# A nanobody against a glutathione S-transferase

Target, a glutathione S-transferase from Pseudomonadota: MADITLYHASPSRSSVTLWMLEELGVPYDIKLLKLSEGDQLKPDYLAINPMGKVPAIKHNDVVITESAAICTYLADAFPEKKLNVPLGDARRGPYLKWLFFGPGCFEPAVIDRAAPRKEEARRAMLGYGDFDTVMNVVAKAVEKGPWILGEQFTAADVVIGSNVRWGTIFKLVPERPEFAAYSARIAARPAAQRAEAKDNELKDK

Starting nanobody: QVQLQESGGGLVQPGGSLRLSCAASGSISSFLAMGWYRQPPGKQREWVATIWASGETKYADSVKGRFAISRDNAKNTVYLQMNDLKPEDTAVYYCNAPSWGSASWGQGTQVTVSS

The site is largely helical. On the target, Phe106, Val110, Ile111, Trp166, Phe170 and Leu172 offer a nonpolar surface, accompanied by charged Arg13, Glu107, Arg113 and Lys171. Loops contribute Pro11, Ser12, Ala115 and Pro116.

All structures and effects described here come from computational prediction, and real binding may differ. Numbering is sequential along each chain and follows no antibody scheme. Each mutant alters the nanobody and is compared with the template, the best design up to that point.

## L32D + S99K

Leu32 in CDR1 rests against the target's Ile111, Ala114 and Leu172, while Ser99 in CDR3 grazes its Trp166. With both substituted, predicted binding is greatly reduced, and the starting design remains the template. No reliable pose emerges. Burying charge against nonpolar side chains is a plausible cause, though either substitution could be responsible.

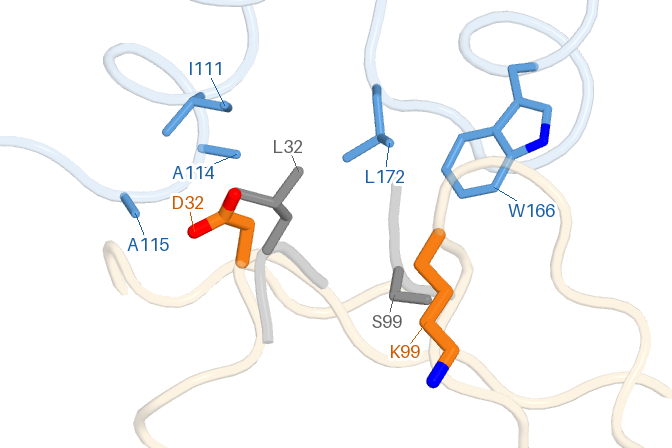
L32D + S99K overlaid on the template's pose near target Ile111, Trp166 and Leu172, with old side chains gray, new ones orange and target residues blue. Each close-up shows one of several predicted models, with close polar atoms joined by dashes; the text counts only contacts that most of the models share.

## S54T

Ser54 in CDR2 touches the target's Pro116 and forms a main-chain hydrogen bond with its Ala114. Threonine is predicted to be neutral and is not adopted. It keeps the Pro116 contact but loses the hydrogen bond. The nanobody's Trp52 also leaves target Arg113 and Leu172, and Glu56 loses its salt bridge to Arg113, which suggests that these contacts are dispensable here.

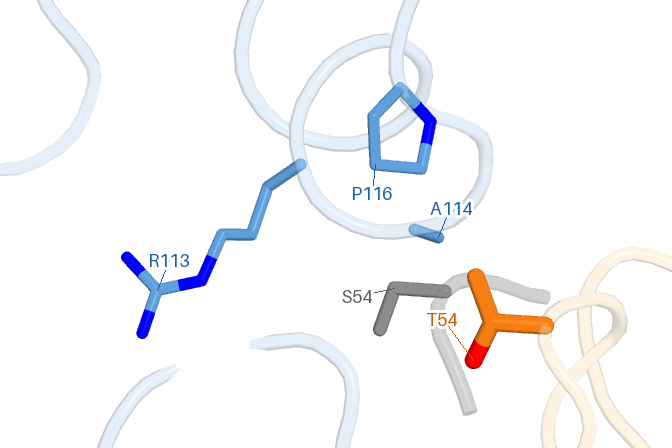
S54T beside target Arg113, Ala114 and Pro116.

## N96R + P98K

In CDR3, Asn96 and Pro98 both lie against the target's Phe170, and Pro98 also meets Trp166. The mutant underperforms badly in silico and is discarded. The complex cannot be modelled with confidence, perhaps because long, charged side chains fit poorly against this aromatic patch.

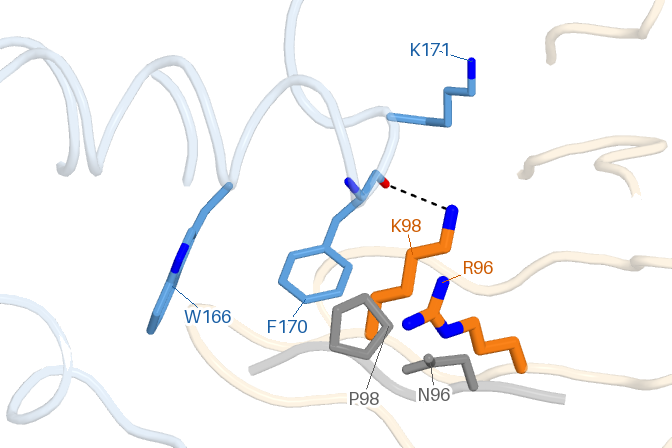
N96R + P98K near target Trp166, Phe170 and Lys171.

## S102D

Ser102 in CDR3 only brushes the target's Pro11, Ser12 and Trp166. With aspartate, predicted affinity rises, and this mutant becomes the template. Asp102 packs against Pro11, and its backbone hydrogen-bonds to Trp166. Better seating of the loop may outweigh repulsion from the target's nearby Asp199.

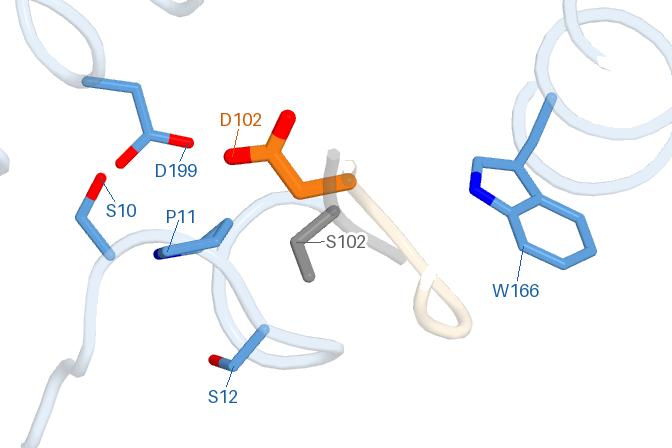
S102D among target Pro11, Ser12, Trp166 and Asp199.

## L32I + W52T

Leu32 now contacts the target's Ile111, Ala114 and Trp166. Trp52 in CDR2 covers target Arg113, Ala114 and Leu172 and hydrogen-bonds to the Lys171 backbone. Predicted binding is improved, and both substitutions are carried forward.

Ile32 keeps the leucine's partners and adds Leu172, while Thr52 retains only Ala114. The nanobody's Lys58 takes over the bond to Lys171. Removing the bulky indole may let its neighbors settle closer, but the two contributions cannot be separated.

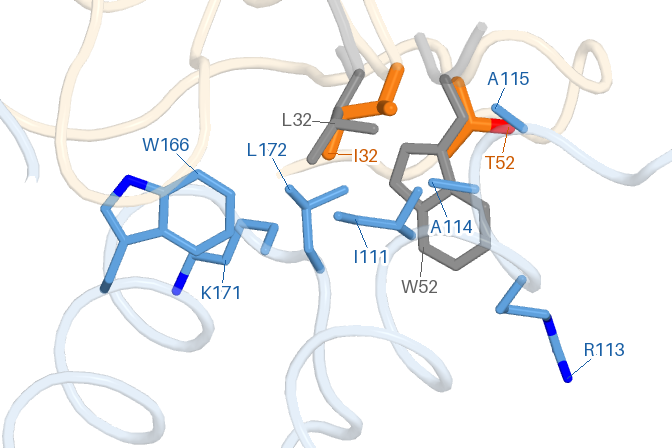
L32I + W52T near target Ile111, Ala114, Lys171 and Leu172.

## T52S

Thr52 sits against the target's Ala114. Serine is predicted to be deleterious, so threonine stays. The Ala114 contact persists, leaving no obvious explanation, although the missing methyl group may loosen local packing.

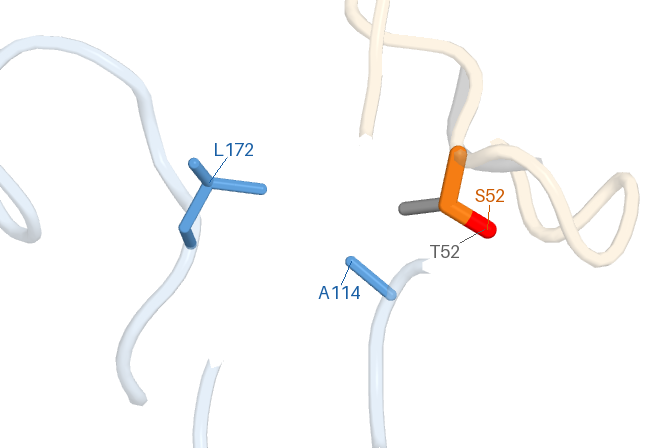
T52S near target Ala114 and Leu172.

## K58G

Lys58 in CDR2 donates a hydrogen bond to the backbone of the target's Lys171. Predicted affinity falls sharply with glycine, and the template is retained. Gly58 makes no lasting contact. The lost bond is a likely cause, and added backbone flexibility may contribute.

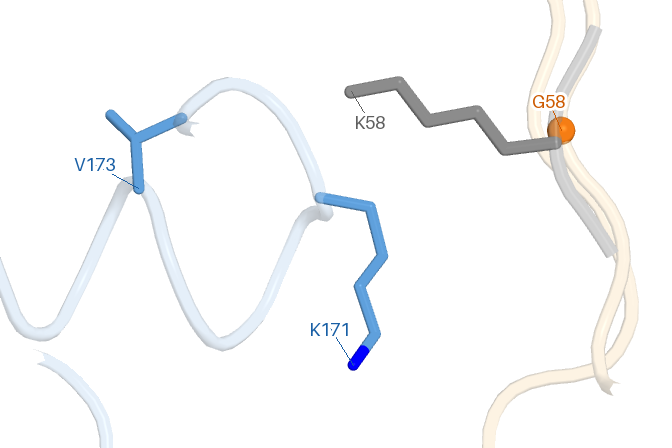
K58G near target Lys171 and Val173.

## I32W + D102M

Ile32 contacts the target's Ile111, Ala114, Trp166 and Leu172. Asp102 lies against target Pro11 and Ser12, with its backbone bonded to Trp166. Predicted binding is much weaker for this pair, which is dropped.

Trp32 adds target Val110, and Met102 relocates to Ser15, Trp19, Arg165 and Glu196. The pose shifts: nanobody Ala53 and Ser54 lose their main-chain bonds to Ala114, and Trp105 leaves Phe170. The larger side chains seem to gain contacts by displacing the nanobody.

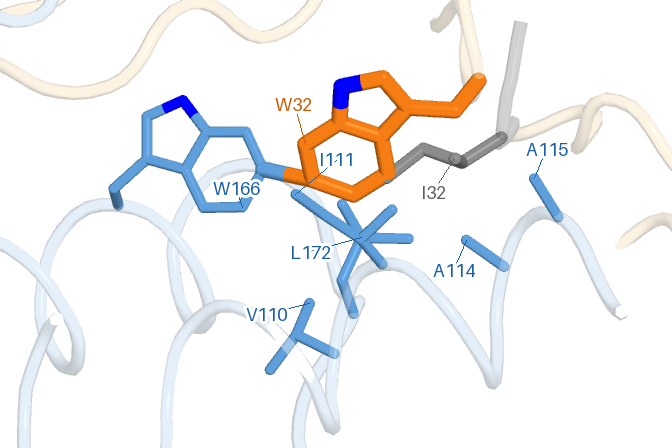
I32W among target Val110, Ile111, Trp166 and Leu172.

## A53V + P98V

Ala53 in CDR2 touches the target's Ala115 and shares a main-chain bond with Ala114, while Pro98 rests on its Trp166 and Phe170. The double mutant outperforms the template in silico and replaces it.

Both valines keep those packing partners. The nanobody's Ser54 gains a bond to the Ala114 backbone, and Trp100 reaches target Ile111. In exchange, the backbone bonds from positions 53 and 102 disappear, as does the contact of Ile32 with Ala114. Branched nonpolar side chains may fill these sites better, though neither valine is tested alone.

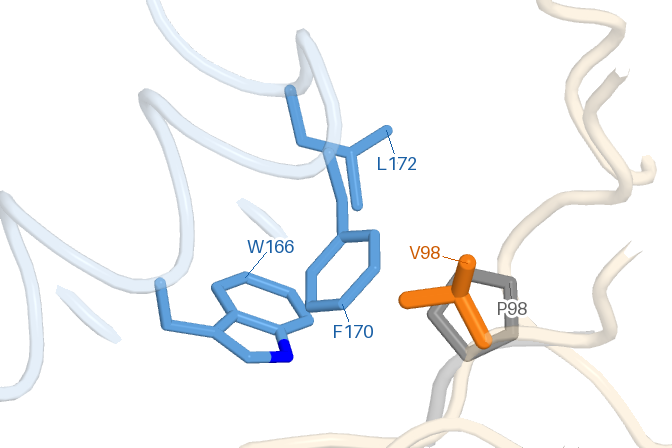
P98V beside target Trp166, Phe170 and Leu172.

## I32Y + T50F

Ile32 packs against the target's Trp166 and Leu172, and Thr50 in CDR2 skims its Phe170 and Lys171. This combination is predicted to be strongly deleterious and is set aside. It yields no trustworthy pose, possibly because one or both rings crowd the interface.

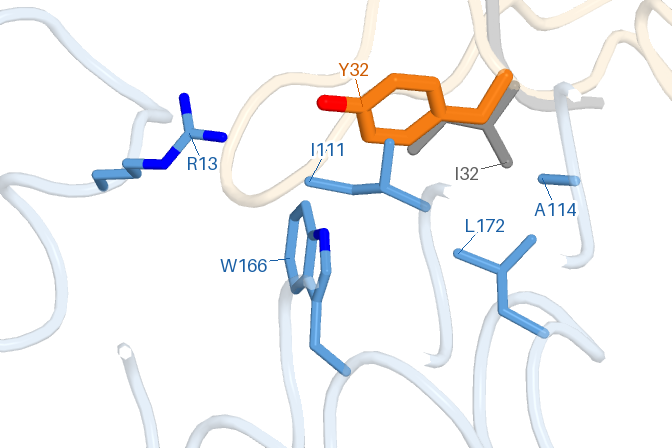
I32Y near target Ile111, Trp166 and Leu172.

## T52L + E56D

Thr52 touches the target's Ala114, and Glu56 in CDR2 forms a salt bridge with its Arg113. Predicted binding is essentially unchanged, as is the template.

Leu52 still meets Ala114, but the shorter Asp56 has no stable partner. Nanobody residues Ile32, Ser54 and Trp100 each give up an interaction, while CDR3 gains contacts with target Ser12, Trp166 and Leu172. These changes may offset one another.

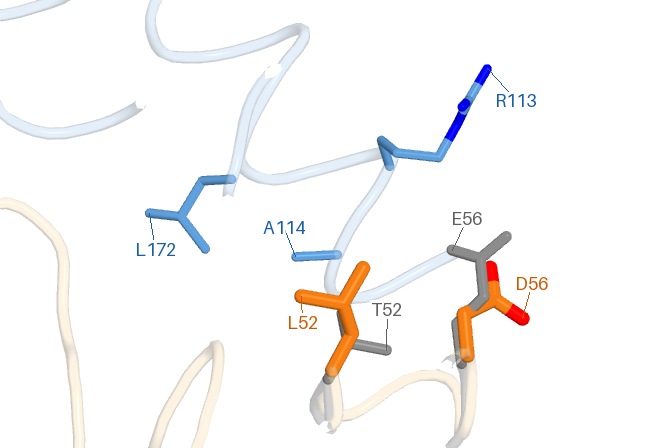
T52L + E56D near target Arg113, Ala114 and Leu172.

## T50Y + N96T

Thr50 lightly contacts the target's Phe170 and Lys171, and Asn96 now only grazes Phe170. Predicted affinity falls steeply, and neither substitution is kept. Tyr50 packs against target Lys171 and Leu172 and bonds to the Lys171 backbone, while Thr96 remains marginal. These contacts do not explain the loss, although both mutants with an aromatic residue at position 50 fare poorly.

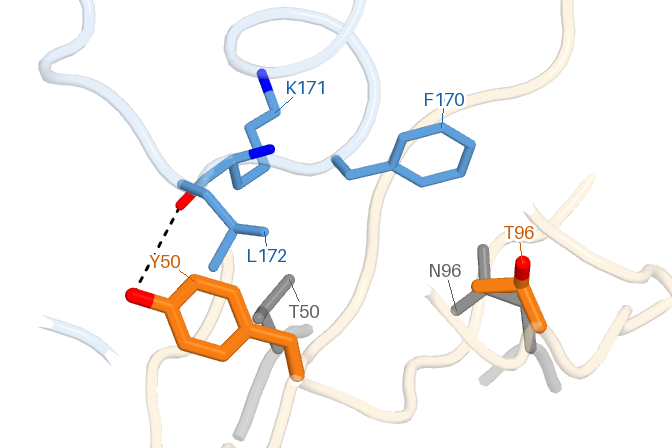
T50Y + N96T near target Phe170, Lys171 and Leu172.

## T50G

Here Thr50, at the edge of the target's Phe170 and Lys171, is substituted alone. Predicted binding is reduced, so the template stands. Gly50 has no persistent target contact. Threonine may supply a modest fit or support the nanobody's own strand.

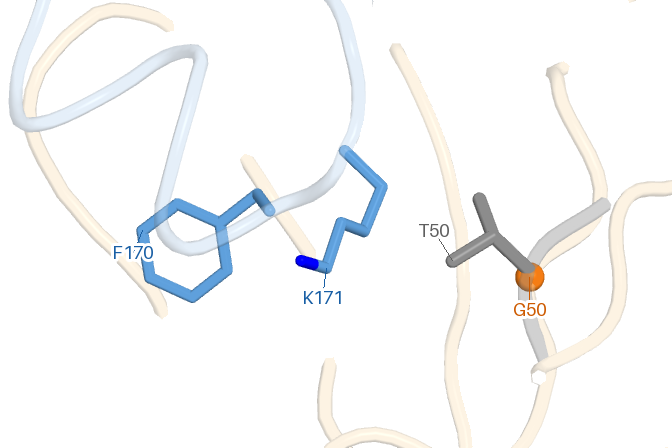
T50G near target Phe170 and Lys171.

## S54G + G101N

Ser54 touches the target's Pro116 and bonds to the Ala114 backbone through both main chain and side chain. Gly101 in CDR3 brushes target Ser12 and Trp166. The pair is predicted to be neutral and is not carried forward.

Gly54 keeps only the main-chain bond, but a new bond from nanobody Thr52 to Ala114 may compensate. Asn101 makes only glancing contacts, while Trp100 leaves target Asn163 and Trp105 leaves Phe170.

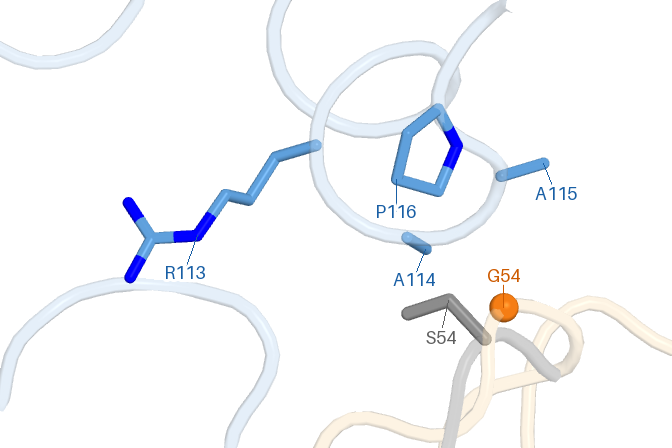
S54G beside target Ala114, Ala115 and Pro116.

## A33W + S54V

Ala33 in CDR1 just reaches the target's Leu172, and Ser54 engages its Ala114 and Pro116. The mutant underperforms markedly in silico and is rejected.

Trp33 contacts target Val110, Ala114 and Leu172, while Val54 retains only Pro116. Despite some new CDR3 contacts, Ile32 loses Trp166 and Leu172, and framework Tyr37 loses its bond to the backbone of target Ile169. Since similarly shaped threonine was tolerated at position 54 in an earlier template, crowding by Trp33 seems the likelier cause.

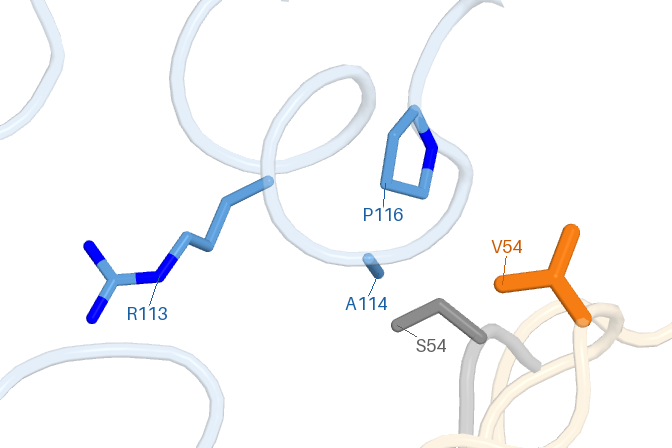
S54V beside target Arg113, Ala114 and Pro116.

## W100E

Trp100 in CDR3 nestles among the target's Arg13, Phe106, Glu107, Val110, Ile111, Asn163 and Trp166, and hydrogen-bonds to Glu107. With glutamate, predicted binding is far weaker, and tryptophan is retained. Glu100 forms a salt bridge with Arg13 and touches Ile111, but it sits near the like-charged Glu107. The ion pair apparently cannot repay that repulsion and the lost aromatic packing.

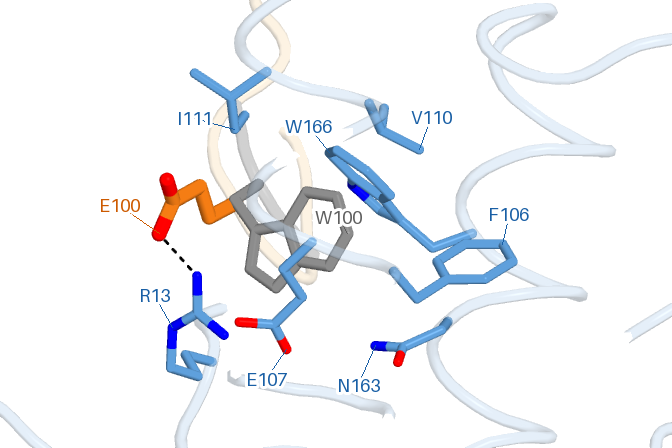
W100E among target Arg13, Phe106, Glu107, Ile111 and Trp166.

## The resulting design

The best design carries L32I + W52T + A53V + P98V + S102D. Its interface is modelled with confidence, and its predicted binding is much stronger than that of the starting nanobody.

Final sequence: QVQLQESGGGLVQPGGSLRLSCAASGSISSFIAMGWYRQPPGKQREWVATITVSGETKYADSVKGRFAISRDNAKNTVYLQMNDLKPEDTAVYYCNAVSWGDASWGQGTQVTVSS

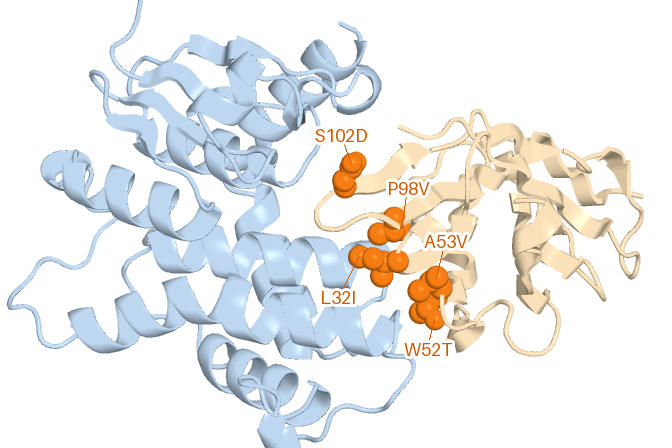
The final complex, with the target pale blue, the nanobody pale orange and the substituted side chains as orange spheres.

## What the target asks of a binder

The predictions favor tryptophan at binder position 100, in the pocket between the target's Phe106, Glu107 and Trp166. They favor compact aliphatic residues at 32 and 98, against target Trp166, Phe170 and Leu172, and at 53, against Ala115, though these preferences rest on paired substitutions. Framework Tyr37, Trp47 and Trp105 cover the target's stretch from Ile169 to Lys171.

Among polar residues, the predictions favor Lys58 for reaching the target's Lys171 backbone, Asp102 beside its Pro11, and threonine at 50 and 52, where trimming the side chain is costly. Binder position 54 and the Glu56 salt bridge appear more forgiving.

The predictions disfavor glutamate at 100 and, with less certainty, charges at 32, 96, 98 or 99 and aromatic bulk at 32, 33 or 50. Side chains that preserve the modelled fit tend to do better here than large ones that reach additional target residues.